# Notebook: a nanobody against a YCII-related domain

## The sequences and the site

The target is a bacterial YCII-related domain-containing protein, possibly one domain of a longer chain. The binder is a nanobody, and both chains are numbered sequentially from their first residue as shown.

Target sequence: MSDQTLFLAVFLGGKDNPRMKAWMALPEAERRAKEKEGIAAWHAWVERHKAQIVEMGGPLGKTKSISERGIVDTTNLLTGFTVLRAESAEAAAKLFENHPHFALFPGESVEVMPVLAIPGA

Starting nanobody sequence: QVQLVESGGGLVQAGGSLRLSCAVSGRTSLIWAMGWFRQAPGKEREFVAGIIVWFGIKYVADSAKGRFTISRDNAKNSVYLQMDSLKPEDTALYYCAASTKPPYSDTIDEDEMDYWGQGTQVTVSS

Predicted complex (target, then binder):
């Protein structure tokens, strides 16, 4: 228990990425078949690693940016997230090798980072 | 762990509309799919509509296609069933359900559901 660190994984590849455009250009039947394959692979990935998954997360929707200029609509590359435990950043990253997000779906990558302790605690 | 609470049922005339809501409470977990099922008096419970949460992929039973729409509110962690062009044969007790596994087919199997709501009654008069 004490040797595992909490990691945030973010799935990258926003709406305008070239792979998404190619995906949407596929014939609908072909795209549907690839969706089924990708969903099954993603479920298998979750099942394989469910002991380490703390929060499966979910897809991310439209983004608001809040700054001293107020609140505005914006876009970014984030499409989803998952939270997990692992012994190290390298171990966490290896869980995502050949992940369906980019291997079967038109995602670009997954980025994994440790959730650090809150300063001053 | 997870609690599902349905609302929005009631009495409506044929041709009318209703919107059912399913509020999900408890910890966000490995909920993979959510769905609506219904049971009419003297009949077996049947699938109506479902959604794979992560991908937003929707399934609707043949009896409801073109009339019912399932949707999810990302901000409220809620799932909705918009029912239009209602018929007397849509009269049933409607249940919200959730699963930690993706559907095996184009429908969400009742046996795969891990959590169930109490149900909300929909009555469609002639």
């Amino acid at each position: 228990m004490s040797d595992q660190t909490l990691f945030l994984a973010v799935f990258l590849g926003g709406k305008d990425n070239p792979r998404m455009k190619a995906w949407m250009a596929l014939p609908e039947a072909e795209r549907r078949a690839k969706e089924k394959e990708g969903i099954a692979a993603w479920h298998a990935w979750v099942e394989r690693h469910k002991a380490q998954i703390v929060e499966m997360g979910g897809p991310l929707g439209k983004t608001k940016s809040i700054s001293e200029r107020g609140i505005v609509d914006t876009t970014n590359l984030l499409t989803g997230f998952t939270v997990l435990r692992a012994e190290s950043a390298e171990a966490a990253a290896k869980l995502f090798e050949n992940h369906p997000h980019f291997a079967l779906f038109p995602g670009e990558s997954v980025e994994v980072m440790p959730v650090l302790a809150i300063p001053g605690a | 762990q997870v609690q599902l609470v349905e609302s929005g049922g009631g009495l409506v005339q044929a041709g009318g509309s209703l919107r059912l809501s399913c509020a999900v409470s408890g910890r966000t977990s490995l909920i993979w799919a959510m769905g609506w099922f219904r049971q009419a008096p003297g009949k077996e419970r049947e699938f109506v509509a479902g959604i794979i949460v992560w991908f937003g992929i929707k399934y609707v039973a043949d009896s409801a296609k073109g009339r019912f729409t399932i949707s999810r509110d990302n901000a409220k962690n809620s799932v909705y069933l918009q029912m239009d062009s209602l018929k007397p044969e849509d009269t049933a007790l409607y249940y919200c359900a959730a699963s930690t596994k993706p559907p095996y087919s184009d429908t969400i199997d009742e046996d795969e559901m891990d959590y169930w709501g109490q149900g909300t009654q929909v009555t469609v008069s002639s």

The structures and binding outcomes in these notes come from computation; nobody has measured them.

The target surface of interest combines several kinds of chemistry. Its helical residues include Glu35, Lys36, Ile39, Trp42, His43, Val46, Glu47 and Lys50. Beside them lie the strand residues Phe11, Phe81 and Thr82, and loop residues including Ile53, Val54, Met56, Gly57, Gly58, Pro59 and Phe105. Greasy and aromatic surface therefore sits next to charged groups of both signs. The starting nanobody has no reliable modelled placement on this surface, so the first trials have no dependable contacts for the old residues.

## The end of CDR3 and the CDR1 tryptophan

Trial 1 makes one replacement, Glu112→Gln, late in the binder's CDR3. It exchanges an acid for a neutral amide of similar size. Checked Glu112→Gln in silico: it looks like a wash, and the parent sequence stays as it is. The variant has no reliable placement either, so contacts cannot explain the result.

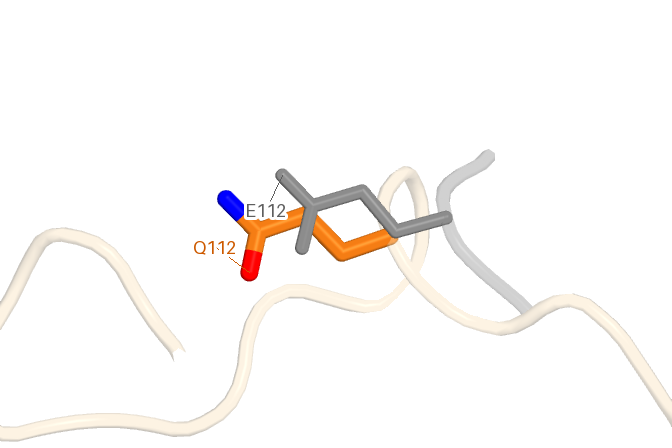
Close-up of Glu112→Gln, with the old side chain gray, the new one orange and the target's residues blue, though none is close enough to be drawn. Each close-up shows one of several predicted models, with close polar atoms joined by dashes; some don't hold up in repeat predictions, and the text doesn't count them.

Trial 2 turns to CDR1 with Trp32→Tyr, which keeps an aromatic ring but makes it smaller and adds a hydroxyl. The Trp32→Tyr mutant should bind the target less avidly than the parent sequence, which is retained. With no dependable pose, the reason stays open; the smaller aromatic surface is one possibility.

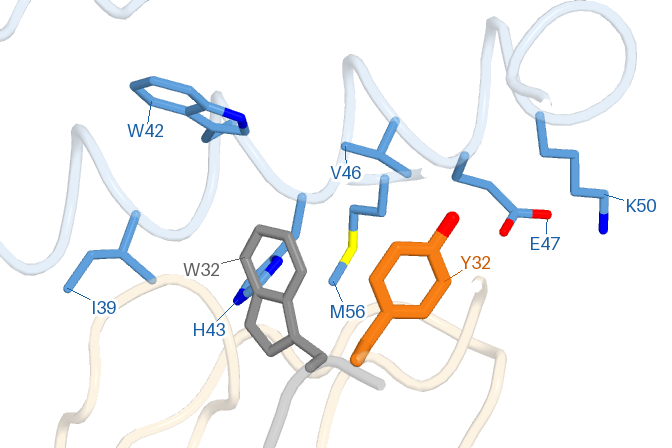
Close-up of Trp32→Tyr, with target residues Ile39, Trp42, His43, Val46, Glu47, Lys50 and Met56.

## The CDR1 and CDR2 loops

Trial 3 combines Thr28→His/Ser29→Phe in CDR1 with Trp54→Val/Phe55→Met in CDR2. The first pair adds rings, while the second removes them. Predicted binding of the target deteriorates after this combination, and the parent sequence is unchanged. Neither design has a trustworthy pose. The loss of two CDR2 aromatics may matter, but the four replacements cannot be separated.

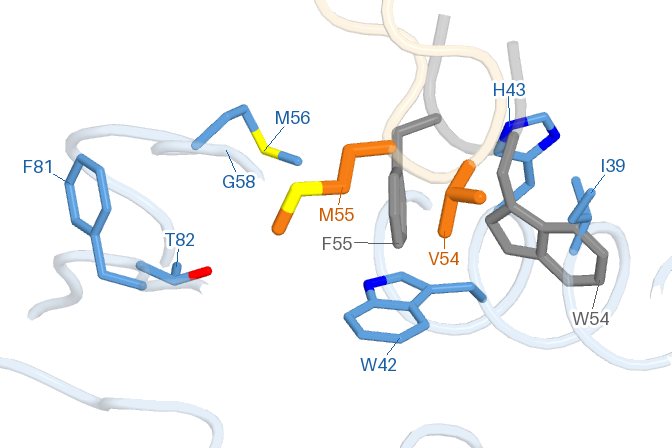
Close-up of Trp54→Val/Phe55→Met, the old binder laid onto the new pose, with target residues Ile39, Trp42, His43, Met56, Gly58, Phe81 and Thr82.

Trial 4 tests Trp54→Phe in CDR2 together with Ile108→Phe in CDR3. For this variant, we'd expect binding to be stronger than the parent sequence's, so both replacements are carried forward. A confident pose now appears. In it, Phe54 packs against the target's Phe11, Trp42, Met56, Gly57 and Gly58, while Phe108 has no steady target contact. An aromatic side chain plausibly suits the greasy surface around Trp42 and Met56, but the gain belongs to the pair.

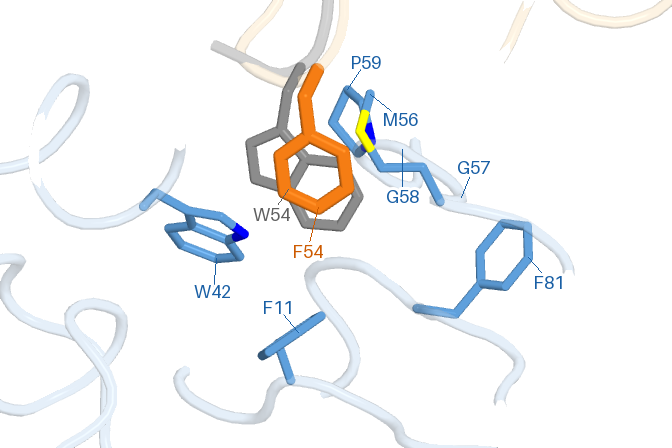
Close-up of Trp54→Phe, with target residues Phe11, Trp42, Met56, Gly57, Gly58, Pro59 and Phe81.

## The charged helix under CDR2 and CDR3

Trial 5 joins Ser29→Asn/Ile57→Lys/Pro102→Gly/Tyr104→Asp. In the parent, Ser29 only grazes the target's Met56 and Ile57 packs against Glu35. Pro102 lies against Ile39 and His43, and Tyr104 makes slight contact with Lys36. Per the run, the combination appears to boost binding, and all four replacements are kept. Asn29 now hydrogen-bonds through its side chain to the backbone of Val54, and Lys57 forms a salt bridge with Glu35. Asp104 hydrogen-bonds to His43 and packs on it and Ala40. Gly102 keeps only a light touch on His43, and the binder's Trp32 loses its packing on Val46. The new polar and charged pairings probably help, though no one replacement can claim the gain.

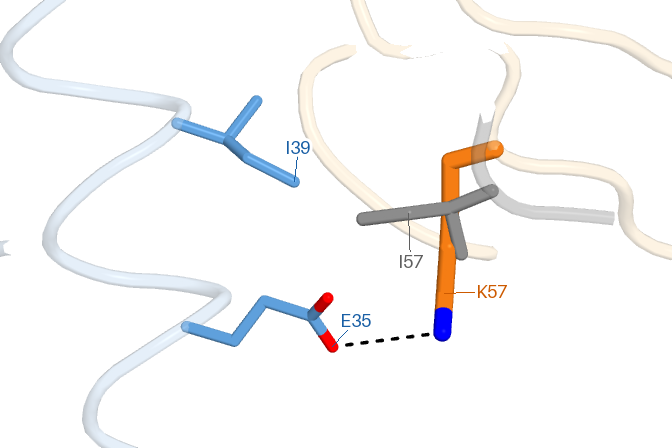
Close-up of Ile57→Lys, with target residues Glu35 and Ile39.

Trial 6 tries Phe54→Ala/Lys57→Ser/Tyr59→Ile, all in or beside CDR2. Phe54 has its broad contact with Phe11, Trp42, Met56, Gly57 and Gly58; Lys57 pairs with Glu35; Tyr59 just reaches Ile39. Checked in silico, the trio looks like a binder downgrade, so the parent sequence stands. The modelled pose shifts. Ala54 packs only on Trp42, Ser57 weakly meets Gly57, Gly58 and Pro59, and Ile59 has no steady contact. Losing both a large ring and a positive charge is a reasonable joint explanation.

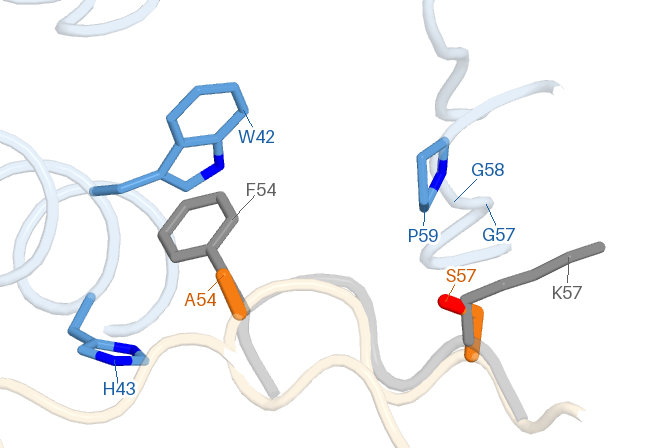
Close-up of Phe54→Ala/Lys57→Ser, the old binder laid onto the new pose, with target residues Trp42, His43, Gly57, Gly58 and Pro59.

Trial 7 returns to CDR3 for Asp109→Thr alone. Asp109 makes no steady contact with the target. The Asp109→Thr mutant should bind the target just as the parent sequence does, and it is not adopted. Thr109 also stays clear of the target, which fits the small effect of removing this charge.

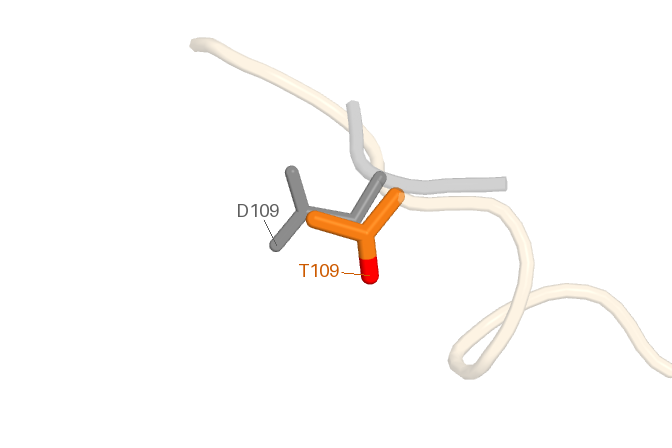
Close-up of Asp109→Thr, with no target residue close enough to be drawn.

## CDR1 and the two ends of CDR3

Trial 8 combines Ile31→Thr in CDR1 with Ser99→Thr/Asp114→Glu near opposite ends of CDR3. Ile31 brushes Met56, and the other two lack steady contact. Predicted binding of the target improves, and the three replacements enter the parent sequence. Their own contacts hardly change. Elsewhere, however, the binder's Leu30 now packs on Lys50 and the backbone of Thr100 hydrogen-bonds to His43, while Asp104 loses its contacts with Ala40 and His43. The benefit may be indirect; the contacts do not show which replacement brings it.

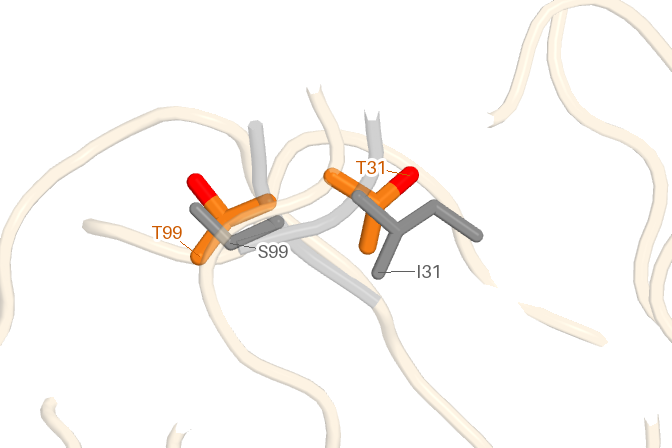
Close-up of Ile31→Thr/Ser99→Thr, with no target residue close enough to be drawn.

## The paired phenylalanines of CDR2

Trial 9 replaces neighbouring rings with aliphatic side chains: Phe54→Val/Phe55→Leu. Phe54 covers Phe11, Trp42, Met56, Gly57 and Gly58, and Phe55 packs on Ile39, Trp42 and Phe105. For this variant, we'd expect binding to be weaker than the parent sequence's, which remains in place. Val54 keeps only Met56, and Leu55 loses Phe105. Leu30 and Trp32 gain packing on Met56 and Val46, and the backbone hydrogen bonds to His43 move from Thr100 and Gly102 to Lys101. The smaller, non-aromatic side chains likely cover this surface less well.

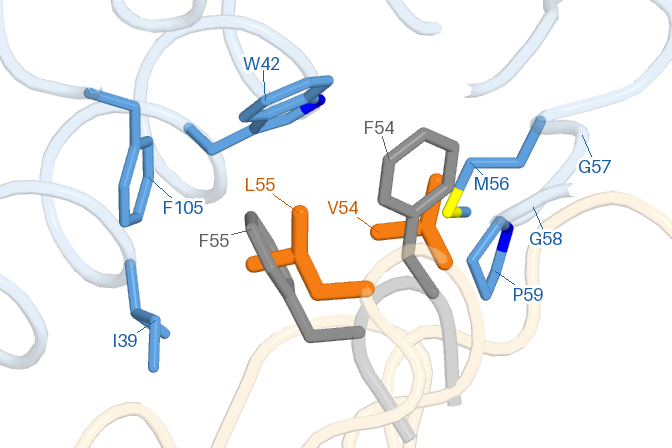
Close-up of Phe54→Val/Phe55→Leu, with target residues Ile39, Trp42, Met56, Gly57, Gly58, Pro59 and Phe105.

## The CDR3 backbone beside His43 and Lys36

Trial 10 changes Thr100→Met/Lys101→Leu/Asp104→Gly. The backbones of Thr100 and Asp104 hydrogen-bond to His43 and Lys36, respectively, while Lys101 lightly meets His43. Per the run, this set appears to compromise binding severely, and the parent sequence is kept. No trustworthy pose remains, so the contacts cannot say which replacement does the damage.

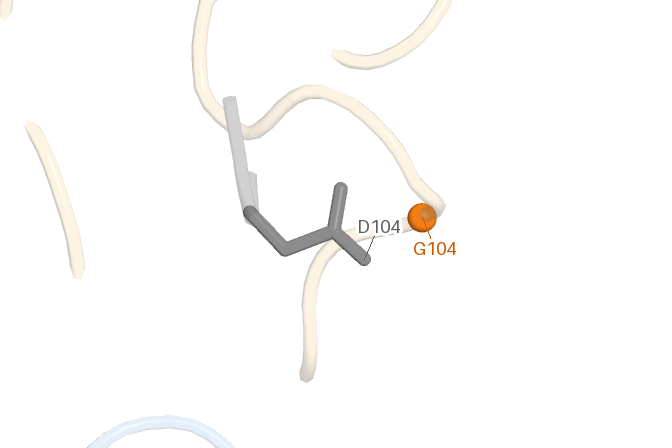
Close-up of Asp104→Gly, the variant laid onto the earlier design's pose, with no target residue close enough to be drawn.

Trial 11 pairs Trp32→Asn in CDR1 with Lys101→Leu/Gly102→Pro in CDR3. Trp32 packs on Trp42, His43 and Met56; Lys101 only skims His43, to which the Gly102 backbone hydrogen-bonds. Checked in silico, the combination looks like a drastic binder downgrade, and nothing is carried forward. The confident pose disappears. Exchanging a large aromatic for a small polar side chain probably contributes, but the CDR3 changes may too.

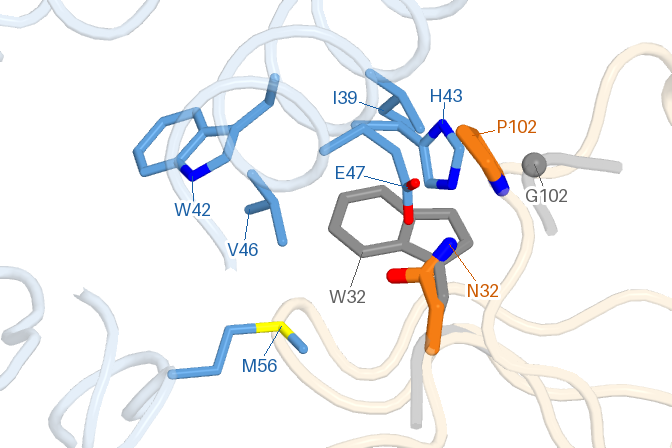
Close-up of Trp32→Asn/Gly102→Pro, the variant laid onto the earlier design's pose, with target residues Ile39, Trp42, His43, Val46, Glu47 and Met56.

Trial 12 makes the single replacement Pro103→Ile, at a CDR3 position without steady target contact. The Pro103→Ile mutant should bind the target more avidly than the parent sequence, and it becomes the new parent. Ile103 makes no steady contact either. Proline restricts a backbone more than isoleucine does, so an effect on loop shape is possible, but the contacts do not demonstrate it.

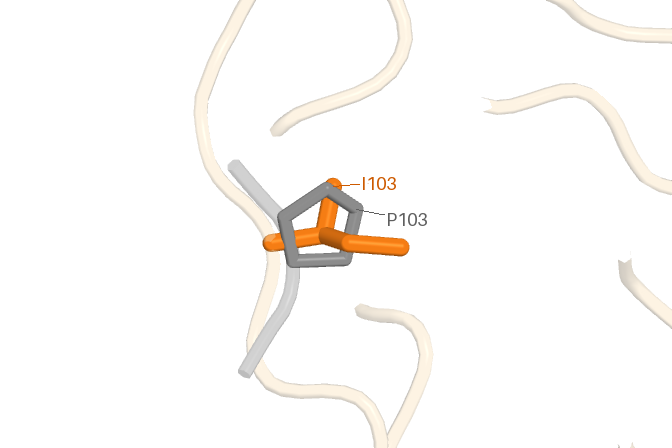
Close-up of Pro103→Ile, with no target residue close enough to be drawn.

## CDR2 against Ile39, Glu35 and Met56

Trial 13 combines Ile52→Leu in CDR2 with Asp109→Thr in CDR3. Ile52 grazes Ile39, and Asp109 has no steady contact. Predicted binding remains comparable after the two replacements, and the parent sequence is unchanged. Leu52 packs more firmly on Ile39, but Lys57 loses its packing on Glu35. These opposing changes may roughly cancel.

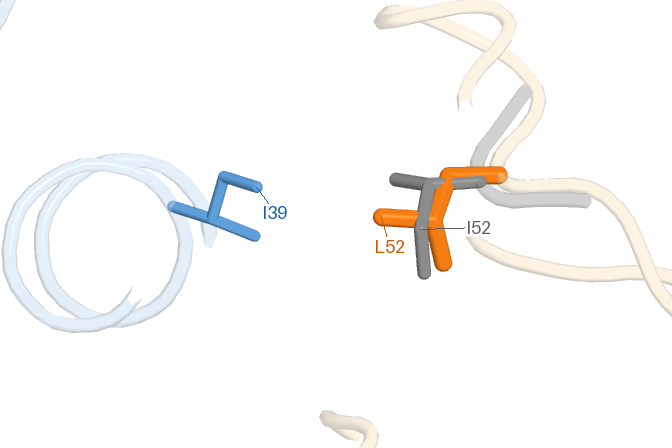
Close-up of Ile52→Leu, with target residue Ile39.

Trial 14 tests Phe54→Met/Lys57→Ile. Phe54 has its usual five partners, and Lys57 packs on Glu35 and forms a salt bridge with it. For this variant, we'd expect binding to be on par with the parent sequence's, so neither replacement is adopted. Met54 retains all five contacts, while Ile57 gives up the salt bridge and packs on Ile39. Asn29 and Val53 also gain contacts with Met56. Greasy contact may offset the lost charge pairing.

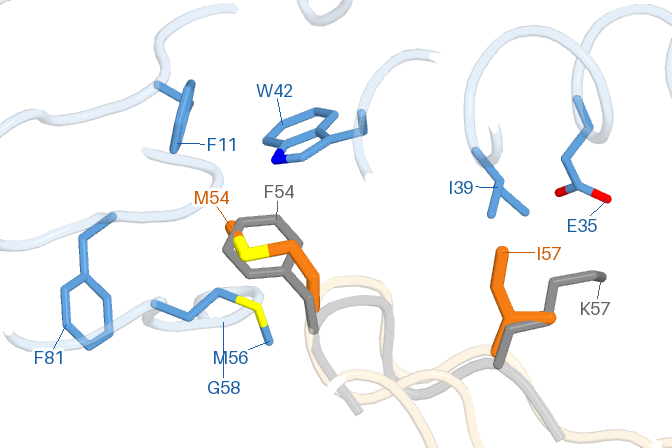
Close-up of Phe54→Met/Lys57→Ile, with target residues Phe11, Glu35, Ile39, Trp42, Met56, Gly58 and Phe81.

## All three loops together

Trial 15 joins Thr31→Ile/Phe54→Trp/Asp104→Tyr. Thr31 brushes Met56, Phe54 sits in its five-residue patch, and Asp104 forms a salt bridge with Lys36. Per the run, the set appears to be neutral, and the parent sequence stays. Trp54 keeps the patch, adds Pro59 and Gly80, and hydrogen-bonds to the backbone of Met56. Tyr104 packs on Ala40 but loses the salt bridge. Wider aromatic contact may compensate for the missing charge pair.

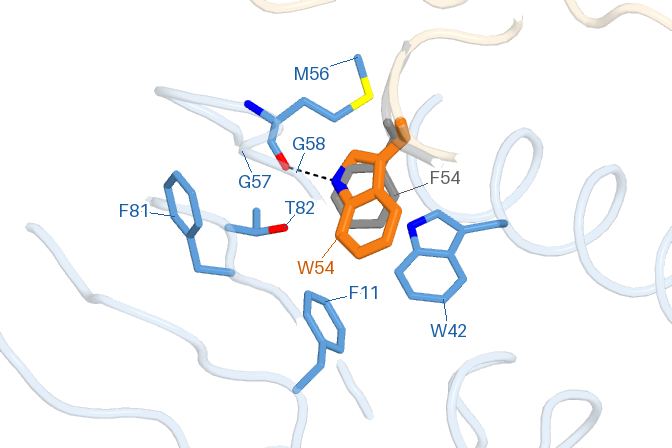
Close-up of Phe54→Trp, with target residues Phe11, Trp42, Met56, Gly57, Gly58, Phe81 and Thr82.

Trial 16 combines Thr31→Trp/Trp32→Ser/Phe54→Lys/Gly102→Gln. Thr31 lightly touches Met56; Trp32 packs on Trp42, His43 and Met56; Phe54 fills its patch; and Gly102 makes a backbone hydrogen bond to His43. Checked in silico, this looks like a very large binder downgrade, and the parent sequence is retained. No reliable pose survives. Replacing two buried-facing aromatics with polar or charged side chains is a likely factor, not an isolated cause.

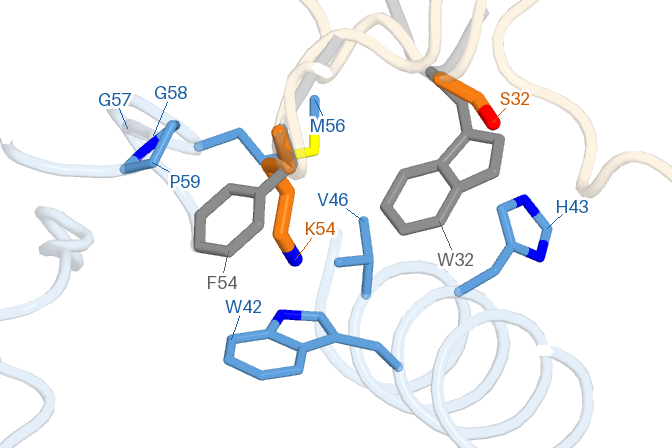
Close-up of Phe54→Lys/Trp32→Ser, the variant laid onto the earlier design's pose, with target residues Trp42, His43, Val46, Met56, Gly57, Gly58 and Pro59.

The overall best is therefore the design from trial 12, predicted to bind far better than the starting nanobody.

Final nanobody sequence: QVQLVESGGGLVQAGGSLRLSCAVSGRTNLTWAMGWFRQAPGKEREFVAGIIVFFGKKYVADSAKGRFTISRDNAKNSVYLQMDSLKPEDTALYYCAATTKGIDSDTFDEDEMEYWGQGTQVTVSS

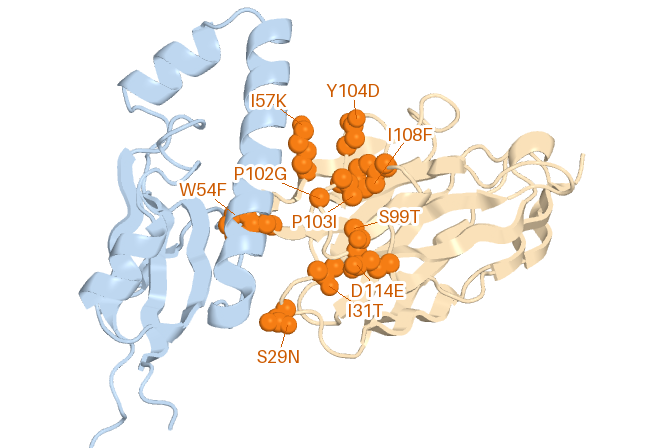
The whole final complex, with the target pale blue, the binder pale orange, and the side chains that differ from the start shown as orange spheres.

## What this target wants from a binder

The predictions favor large hydrophobic side chains at the centre. Position 54 should cover Phe11, Trp42 and Met56: Phe does so, and Met or Trp holds level in combinations, whereas Ala, Val and Lys appear only in losing sets. Phe55 reaches Ile39, Trp42 and Phe105; Met and Leu there also come with losses, never tested alone. Trp32 is the clearest aromatic preference, since Tyr alone is predicted to be worse and both polar substitutes occur in severe losses.

Around that centre, complementary charge and polarity look useful. Lys57 meets Glu35, while Asp104 and the untested Asp106 meet Lys36. Yet Ile57 and Tyr104 appear in neutral combinations, so neither of those salt bridges seems indispensable. Asn29 can reach the Val54 backbone, and Leu30 packs on Lys50 and Ile53.

In CDR3, the backbones of Thr100 and Gly102 hydrogen-bond to His43, which makes loop shape worth protecting. Leu101 occurs in two severe losses, and Pro102 or Gln102 in others, always alongside further changes. Ile103 helps on its own without touching the target, while Thr109 and Gln112 change little. The safest course the predictions suggest is to preserve the aromatic core and avoid disturbing several CDR3 positions at once.